A binder for this site on an HTH marR-type domain-containing protein had to satisfy several kinds of chemistry at once. The target's helices presented aromatic and aliphatic side chains alongside arginines and lysines, while an adjoining loop exposed polar backbone. The starting design, a 68-residue minibinder, met this surface mainly with two helices.

Target sequence: MGERRLHMNQRDKERENQLIVEYFQTMDTYRRLNWDSLLKGVSGREVQFLKTIERFHWTHPEVPGVYVNDLAEKLGVTKSAVSKMLRHLEERGLIERRVDPDNRRNTFVCLTEEGFAMGERQRENYDAFLMRVVDSLGETRYLDIVAGMREMAQCMARELEWANENKKTEEET

Starting binder sequence: MTLEEVHKKADDNFFKGLDQLVKARKEREEKGKEPLTDDEFYDIIDELLIFTMFFGGFGVDLLVAKIL

In silico complex, binder last:
Amino acid sequence: MGERRLHMNQRDKERENQLIVEYFQTMDTYRRLNWDSLLKGVSGREVQFLKTIERFHWTHPEVPGVYVNDLAEKLGVTKSAVSKMLRHLEERGLIERRVDPDNRRNTFVCLTEEGFAMGERQRENYDAFLMRVVDSLGETRYLDIVAGMREMAQCMARELEWANENKKTEEET
Amino acid sequence: MTLEEVHKKADDNFFKGLDQLVKARKEREEKGKEPLTDDEFYDIIDELLIFTMFFGGFGVDLLVAKIL
């Protein structure tokens, strides 16, 4: 018994094309979403800086804060852009500066408690957005959709593994 | 996975992607292309944030390609 693909006709080819187009159009719909309101709220440029400072705090607990040069390097922006944003964040009480006691030419930048809270609000805003989508779909429908996405990923993984095994067999013969 | 572990994973993916974008920006300049402004680069980092929060980091390679 041959594979199903060996018996294709023009109508089957047209239907196959329609299935491919439907998948593409679905993915393109996600790409076209307008995220501006979420980004301008808690996910703006301030939050990018706060996330970076917070990350540095957790990954380098032995250091009292983050140096300005480390921020410029990590974010890939100029020191002037960093200095401008840090002044803004300091004026808002989201960061504070500390002089390095071992090197007085250096200052550390630390989050204040309000700075940490703004990062938490960003996470909460994104979670709340997802929950609004869940509420709009209904929980049962949402879970069915997520399960379908998982099944699609699992099918793709199996087809990729099959393709890799066939490539390996061809190379060995 | 707990919600805390999901948030940590999203943050890990964000910073891995950020490293890739920073490297791509440097490569763009080494190739002699018109440099991105910091504002243009910030906008791309905003897209990275969305991709890592909602799409598991899917699409980061597209952002790298946009820079290069």
């Amino acid at each position: 018994m041959g594979e199903r693909r060996l018996h294709m006709n023009q109508r089957d080819k047209e239907r196959e094309n329609q299935l491919i187009v439907e998948y593409f159009q679905t993915m393109d719909t996600y790409r076209r979403l307008n995220w501006d309101s979420l980004l301008k709220g808690v996910s703006g440029r301030e939050v990018q800086f706060l996330k970076t400072i917070e990350r540095f705090h957790w990954t380098h607990p032995e250091v009292p804060g983050v140096y300005v040069n480390d921020l410029a390097e990590k974010l890939g922006v100029t020191k002037s852009a960093v200095s401008k944003m840090l002044r803004h964040l300091e004026e808002r009480g989201l960061i504070e500066r500390r002089v390095d006691p071992d090197n007085r030419r250096n200052t550390f930048v630390c989050l204040t408690e309000e700075g940490f809270a703004m990062g938490e609000r960003q996470r909460e805003n994104y979670d709340a957005f997802l929950m609004r989508v869940v509420d709009s779909l209904g929980e049962t429908r949402y879970l069915d959709i997520v399960a379908g996405m998982r099944e699609m990923a699992q099918c793709m993984a199996r087809e990729l593994e099959w393709a890799n095994e066939n490539k390996k067999t061809e190379e060995e013969t | 996975m707990t919600l805390e572990e999901v948030h940590k994973k999203a943050d890990d993916n964000f910073f891995k992607g950020l490293d890739q974008l920073v490297k791509a920006r440097k490569e763009r300049e080494e190739k002699g292309k018109e440099p991105l402004t910091d504002d243009e680069f910030y906008d791309i980092i905003d897209e990275l944030l969305i991709f890592t929060m909602f799409f598991g980091g899917f699409g980061v390679d597209l952002l790298v390609a946009k820079i290069l």

All structures and outcomes here came from a structural model, and remain plausible but untested predictions.

The first design changed methionine 53 to arginine in the binder's second helix and phenylalanine 58 to methionine in a loop. Predicted binding was stronger, and it became the current lead. Arg53 still lay against the target's Tyr126, and its charged tip added a salt bridge to Asp127. Position 58 made no lasting contact in either form, so the bridge was the likelier cause, though the mutations were not separated.

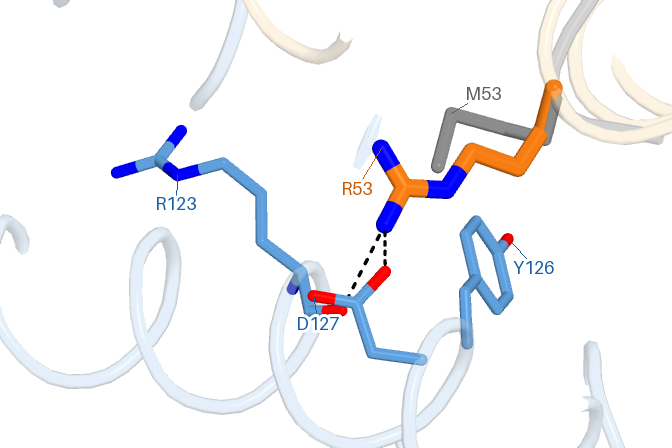
Methionine 53 to arginine beside target Arg123, Tyr126 and Asp127, with the old side chain gray, the new one orange and target residues blue. Throughout, dashed lines are the polar contacts of just the one model drawn; the text counts only contacts that most of the models share.

In the first helix, leucine 3 to alanine with leucine 18 to isoleucine lowered predicted affinity. Ala3 lost a glancing contact with the target's Asp127, and Ile18 only grazed its Gln48 and Lys74. Hydrogen bonds from the binder's second helix to target Arg45 and Gln48 also disappeared, suggesting that these peripheral mutations had altered how the binder sat.

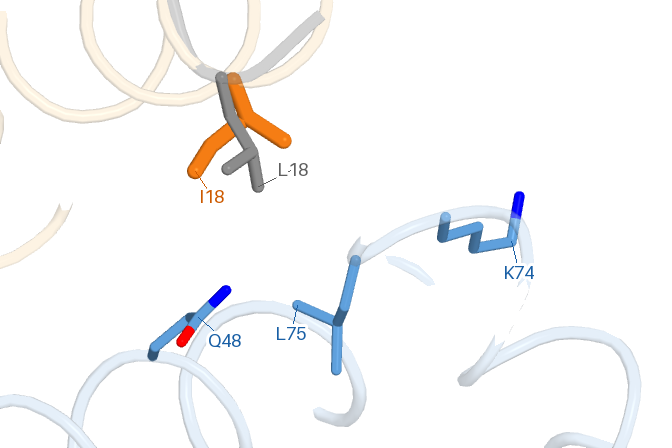
Leucine 18 to isoleucine, with target Gln48, Lys74 and Leu75.

Tyrosine 42 to arginine and arginine 53 to leucine, both in the second helix, were together predicted to weaken binding. The tyrosine ring had rested on the target's Arg45, Phe49 and Val77. Arginine gave up the latter two and brought a positive charge close to Arg45, while Leu53 forfeited the bridge to target Asp127. Either mutation could have been responsible.

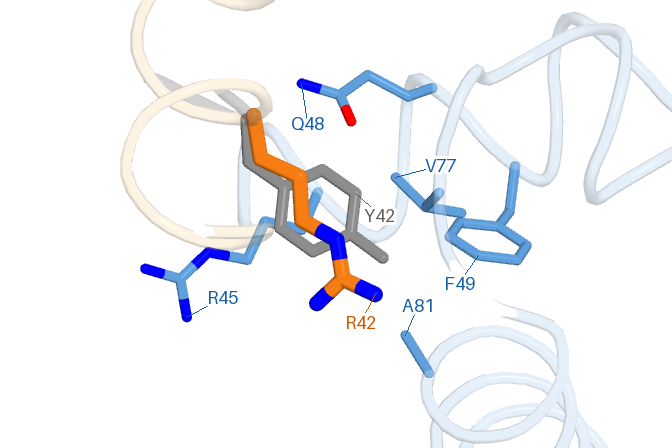
Tyrosine 42 to arginine, with target Arg45, Gln48, Phe49, Val77 and Ala81.

Phenylalanine 15 to histidine with leucine 18 to alanine left predicted binding about the same, and the current lead stood. On the first helix, the smaller, more polar ring stayed against the target's Lys51 and Arg55 but left Thr52, and Ala18 merely brushed target Gln48. The binder's Asp12 lost its bridge to Arg55 as its Asp11 gained one to target Arg123, perhaps an even exchange.

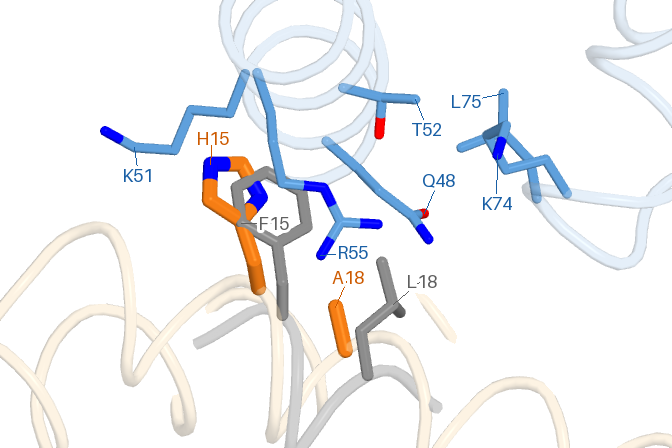
Phenylalanine 15 to histidine and leucine 18 to alanine, with target Gln48, Lys51, Thr52, Arg55, Lys74 and Leu75.

A single first-helix mutation, aspartate 11 to glutamate, was inferior by the score. The longer acid kept the salt bridge to the target's Lys51 and reached Arg123 as well. On contacts alone that looked favorable, so the result went unexplained.

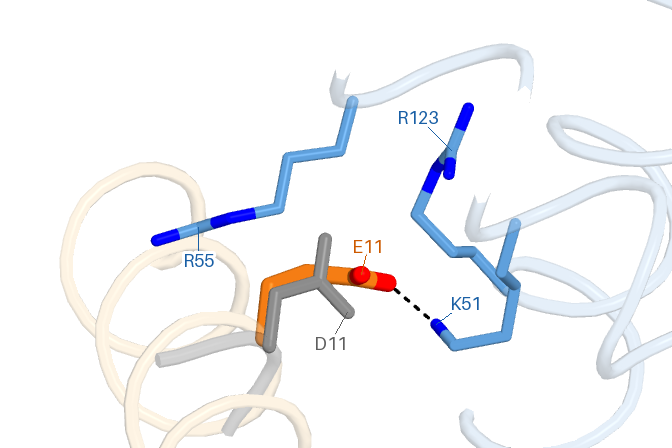
Aspartate 11 to glutamate, with target Lys51, Arg55 and Arg123.

On the second helix, phenylalanine 41 to glutamate with isoleucine 50 to alanine was expected to hurt. Position 41 exchanged contact with Gly76 in the target's loop for a bridge to its Arg45. Ala50 still touched target Trp35 but no longer reached Leu39. The new ion pair may not have repaid the loss of nonpolar surface at both positions.

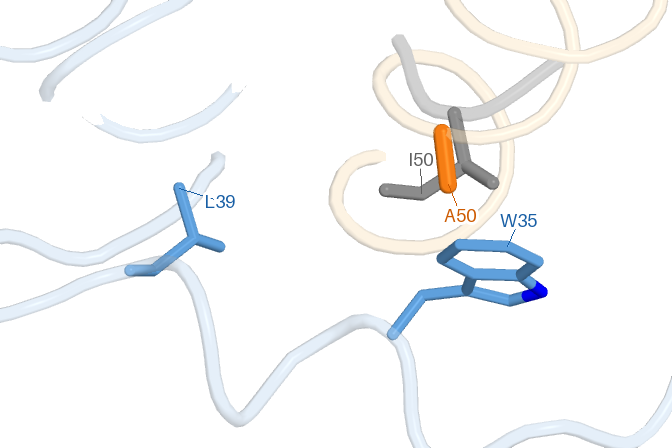
Isoleucine 50 to alanine, with target Trp35 and Leu39.

With leucine 18 to methionine and aspartate 46 to leucine, predicted affinity hardly moved, and neither was kept. Leu46, in the second helix, remained against the target's Leu39 and Gly44 but could not hydrogen-bond to Gln48 as aspartate had. The binder's flexible Met18 settled against that same glutamine, possibly compensating.

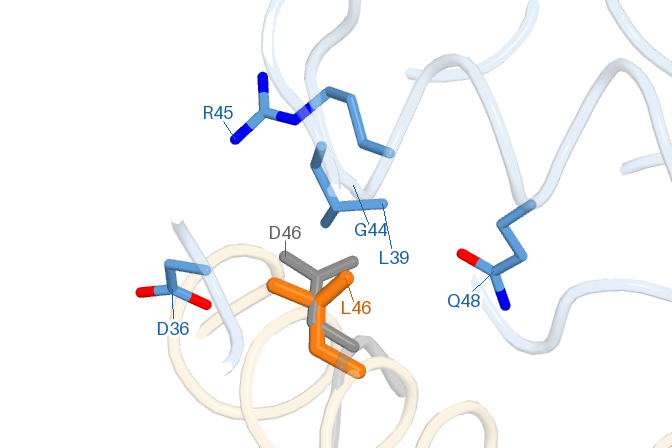
Aspartate 46 to leucine, with target Leu39, Gly44, Arg45 and Gln48.

Changing phenylalanine 54 to leucine, at the end of the second helix, gave weaker predicted binding. The ring had nestled among the target's Trp35, Leu38, Tyr126 and Phe129, whereas leucine reached only Trp35 and Tyr126. Since this mutation came alone, it suggested that hydrophobicity was not enough, and that this largely aromatic cluster preferred a broad, flat side chain.

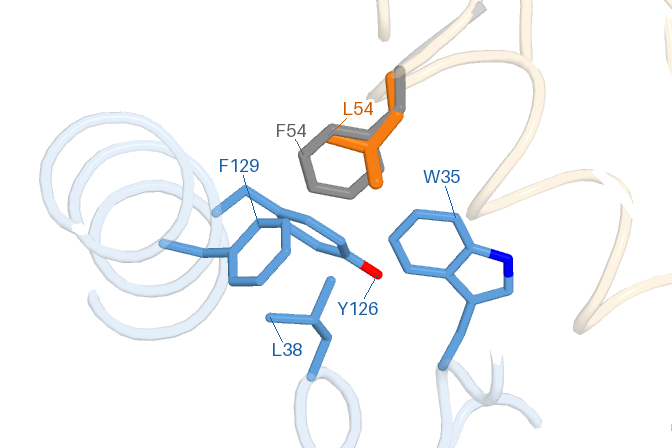
Phenylalanine 54 to leucine, with target Trp35, Leu38, Tyr126 and Phe129.

Isoleucine 50 to threonine plus phenylalanine 54 to glutamate was predicted to weaken binding. Thr50 kept contact with the target's Trp35. Glu54 hydrogen-bonded to target Tyr126 but lost Leu38 and Phe129, and the binder's neighboring Phe55 came away from Trp35. Polar groups must shed water to enter a greasy site, a cost the new bond probably did not cover.

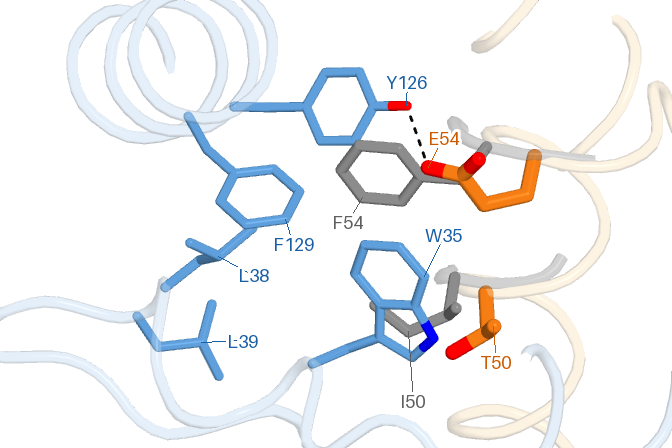
Phenylalanine 54 to glutamate and isoleucine 50 to threonine, with target Trp35, Leu38, Leu39, Tyr126 and Phe129.

Phenylalanine 41 to isoleucine, on its own, raised predicted affinity and was carried into the current lead. The ring had touched only Gly76 of the target's loop, while isoleucine engaged Val77 too. The binder's Leu18, Arg25 and Asp38 also gained packing against target Leu75, Gly76 and Thr78, respectively. A few contacts were lost elsewhere, but a less bulky side chain seemed to let the binder fit this loop more closely.

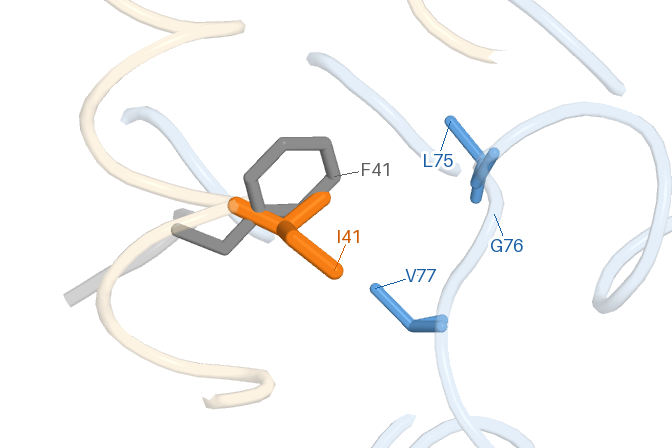
Phenylalanine 41 to isoleucine, with target Leu75, Gly76 and Val77.

The next design combined leucine 3 to lysine with aspartate 46 to glutamate, and predicted binding was far weaker. Lys3 formed a salt bridge with the target's Asp127, and Glu46 hydrogen-bonded to the backbone of target Arg45 in place of Gln48. Meanwhile, the binder's Leu18 lost target Lys74 and Leu75, and its Asp19 lost the bridge to Lys74. The new pairings may have pulled the first helix out of position. Losing the Gln48 bond seemed an insufficient explanation, since the Leu46 design had tolerated that.

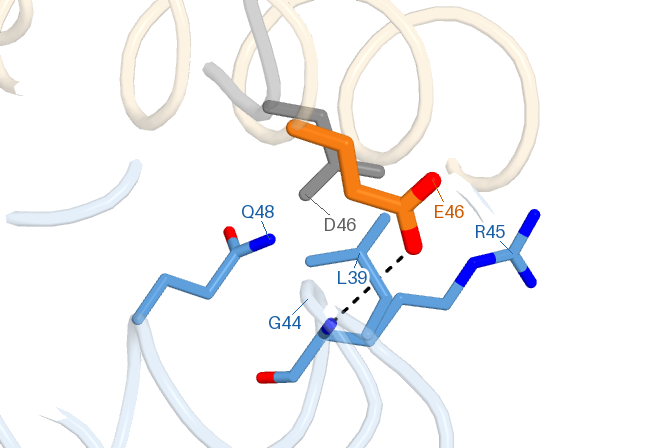
Aspartate 46 to glutamate, with target Leu39, Gly44, Arg45 and Gln48.

Lysine 16 to glutamate with tyrosine 42 to phenylalanine was superior by the score, and both joined the current lead. Phe42 preserved the ring's contacts with the target's Arg45, Phe49 and Val77 and added Ala81, so dropping the hydroxyl may have suited this mostly nonpolar patch. Position 16, in the first helix, had no persistent partner before or after, although an acid there might have favored this basic surface from a distance. Neither mutation could be credited alone.

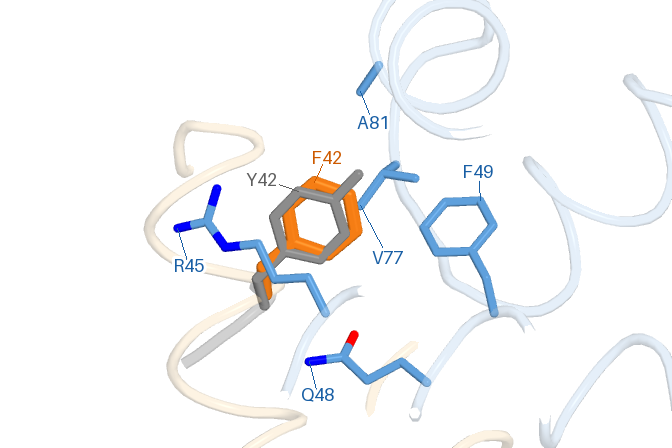
Tyrosine 42 to phenylalanine, with target Arg45, Gln48, Phe49, Val77 and Ala81.

Leucine 49 to alanine and phenylalanine 54 to tyrosine, both on the second helix, lowered predicted affinity. Tyr54 kept the phenylalanine's partners and added a hydrogen bond to the backbone of the target's Tyr126. Ala49, however, lost the leucine's hold on target Val47 and Lys51, and the binder's Asp11 lost its bridge to that lysine. The truncation was thus the likelier culprit, though a cost from the hydroxyl could not be excluded.

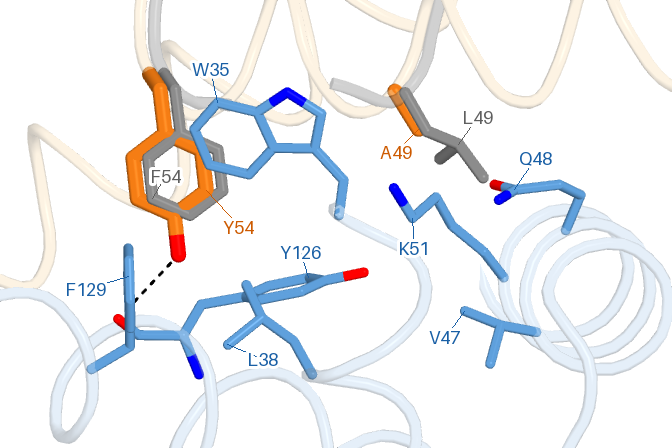
Phenylalanine 54 to tyrosine and leucine 49 to alanine, with target Trp35, Leu38, Val47, Lys51, Tyr126 and Phe129.

Isoleucine 41 to glutamine made no appreciable difference to predicted binding, so isoleucine stayed. Glutamine lay against the target's Gly76 and Val77 and hydrogen-bonded to the backbone of Leu75. Apparently this loop could accept a neutral polar side chain that maintained the packing.

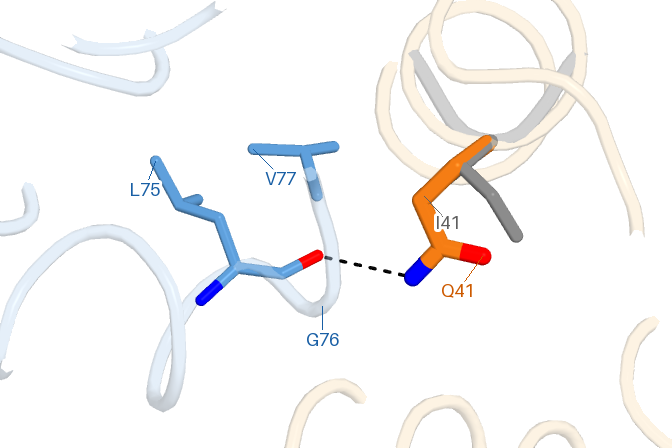
Isoleucine 41 to glutamine, with target Leu75, Gly76 and Val77.

In the first helix, phenylalanine 15 to tyrosine with arginine 25 to lysine was level with the current lead by the score and was not adopted. Tyr15 traded contact with the target's Thr52 for a hydrogen bond to the backbone of Lys51. The shorter Lys25 lost arginine's bond to the backbone of target Gly76. These effects may have cancelled, or each may have been small.

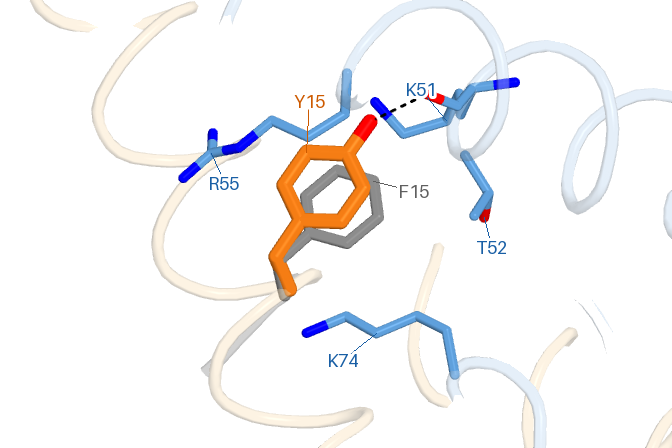
Phenylalanine 15 to tyrosine, with target Lys51, Thr52, Arg55 and Lys74.

Pairing phenylalanine 15 to tyrosine with arginine 53 to glutamate left predicted affinity essentially unchanged, and the current lead remained. Tyr15 behaved as before. Glu53 stayed on the target's Tyr126 but bridged to Lys51 and Arg123 instead of Asp127. Having partners of both signs within reach probably allowed the charge reversal.

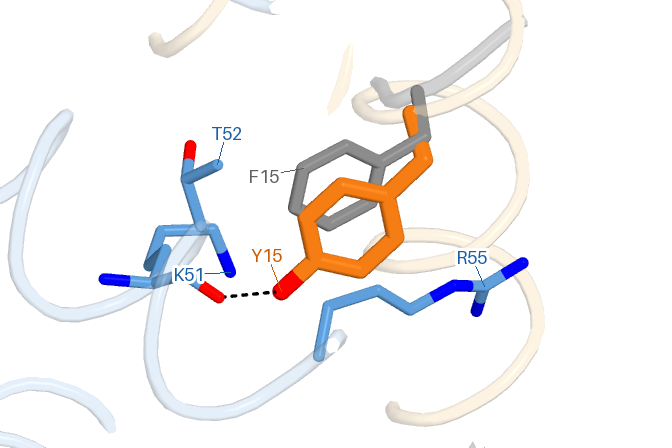
Phenylalanine 15 to tyrosine, with target Lys51, Thr52 and Arg55.

The best design overall carried lysine 16 to glutamate, phenylalanine 41 to isoleucine, tyrosine 42 to phenylalanine, methionine 53 to arginine and phenylalanine 58 to methionine. Its predicted binding was far stronger than that of the starting design, and its interface was modelled with confidence.

Final binder sequence: MTLEEVHKKADDNFFEGLDQLVKARKEREEKGKEPLTDDEIFDIIDELLIFTRFFGGMGVDLLVAKIL

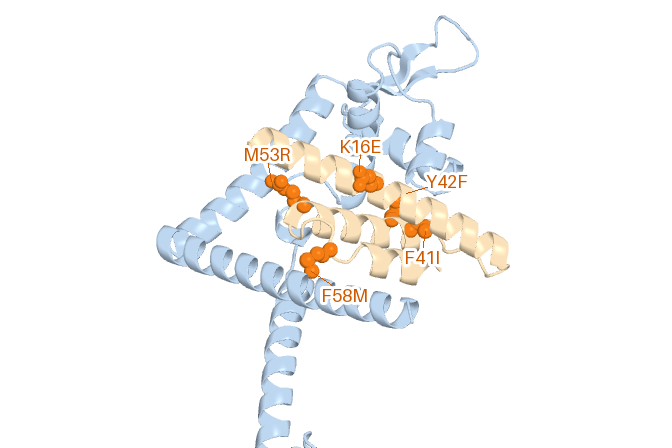
The whole final complex, with the target pale blue, the binder pale orange and side chains that differ from the start as orange spheres.

The predictions favored a binder with a well-filled nonpolar face on its second helix: Phe54 in the target's aromatic cluster, Phe42 against target Phe49 and Val77, and large aliphatic side chains at 49 and 50. Beside the target's loop, position 41 did better with isoleucine than with phenylalanine, and glutamine served about as well as isoleucine. Position 53 appeared to suit a charged side chain of either sign that could also lie along target Tyr126, and position 15 accepted each aromatic ring tried. Around these, the binder's Asp11, Asp12, Asp39 and Asp43 paired with the target's Lys51, Arg55 and Arg45.

The predictions disfavored leucine at 54 and glutamate at 11. On the less certain evidence of paired mutations, they also argued against shrinking 49 or 50, an acid at 41 or 54, arginine at 42, and especially lysine at 3 together with glutamate at 46. An added salt bridge or hydrogen bond was no reliable gain on this target, particularly when it came at the expense of existing packing.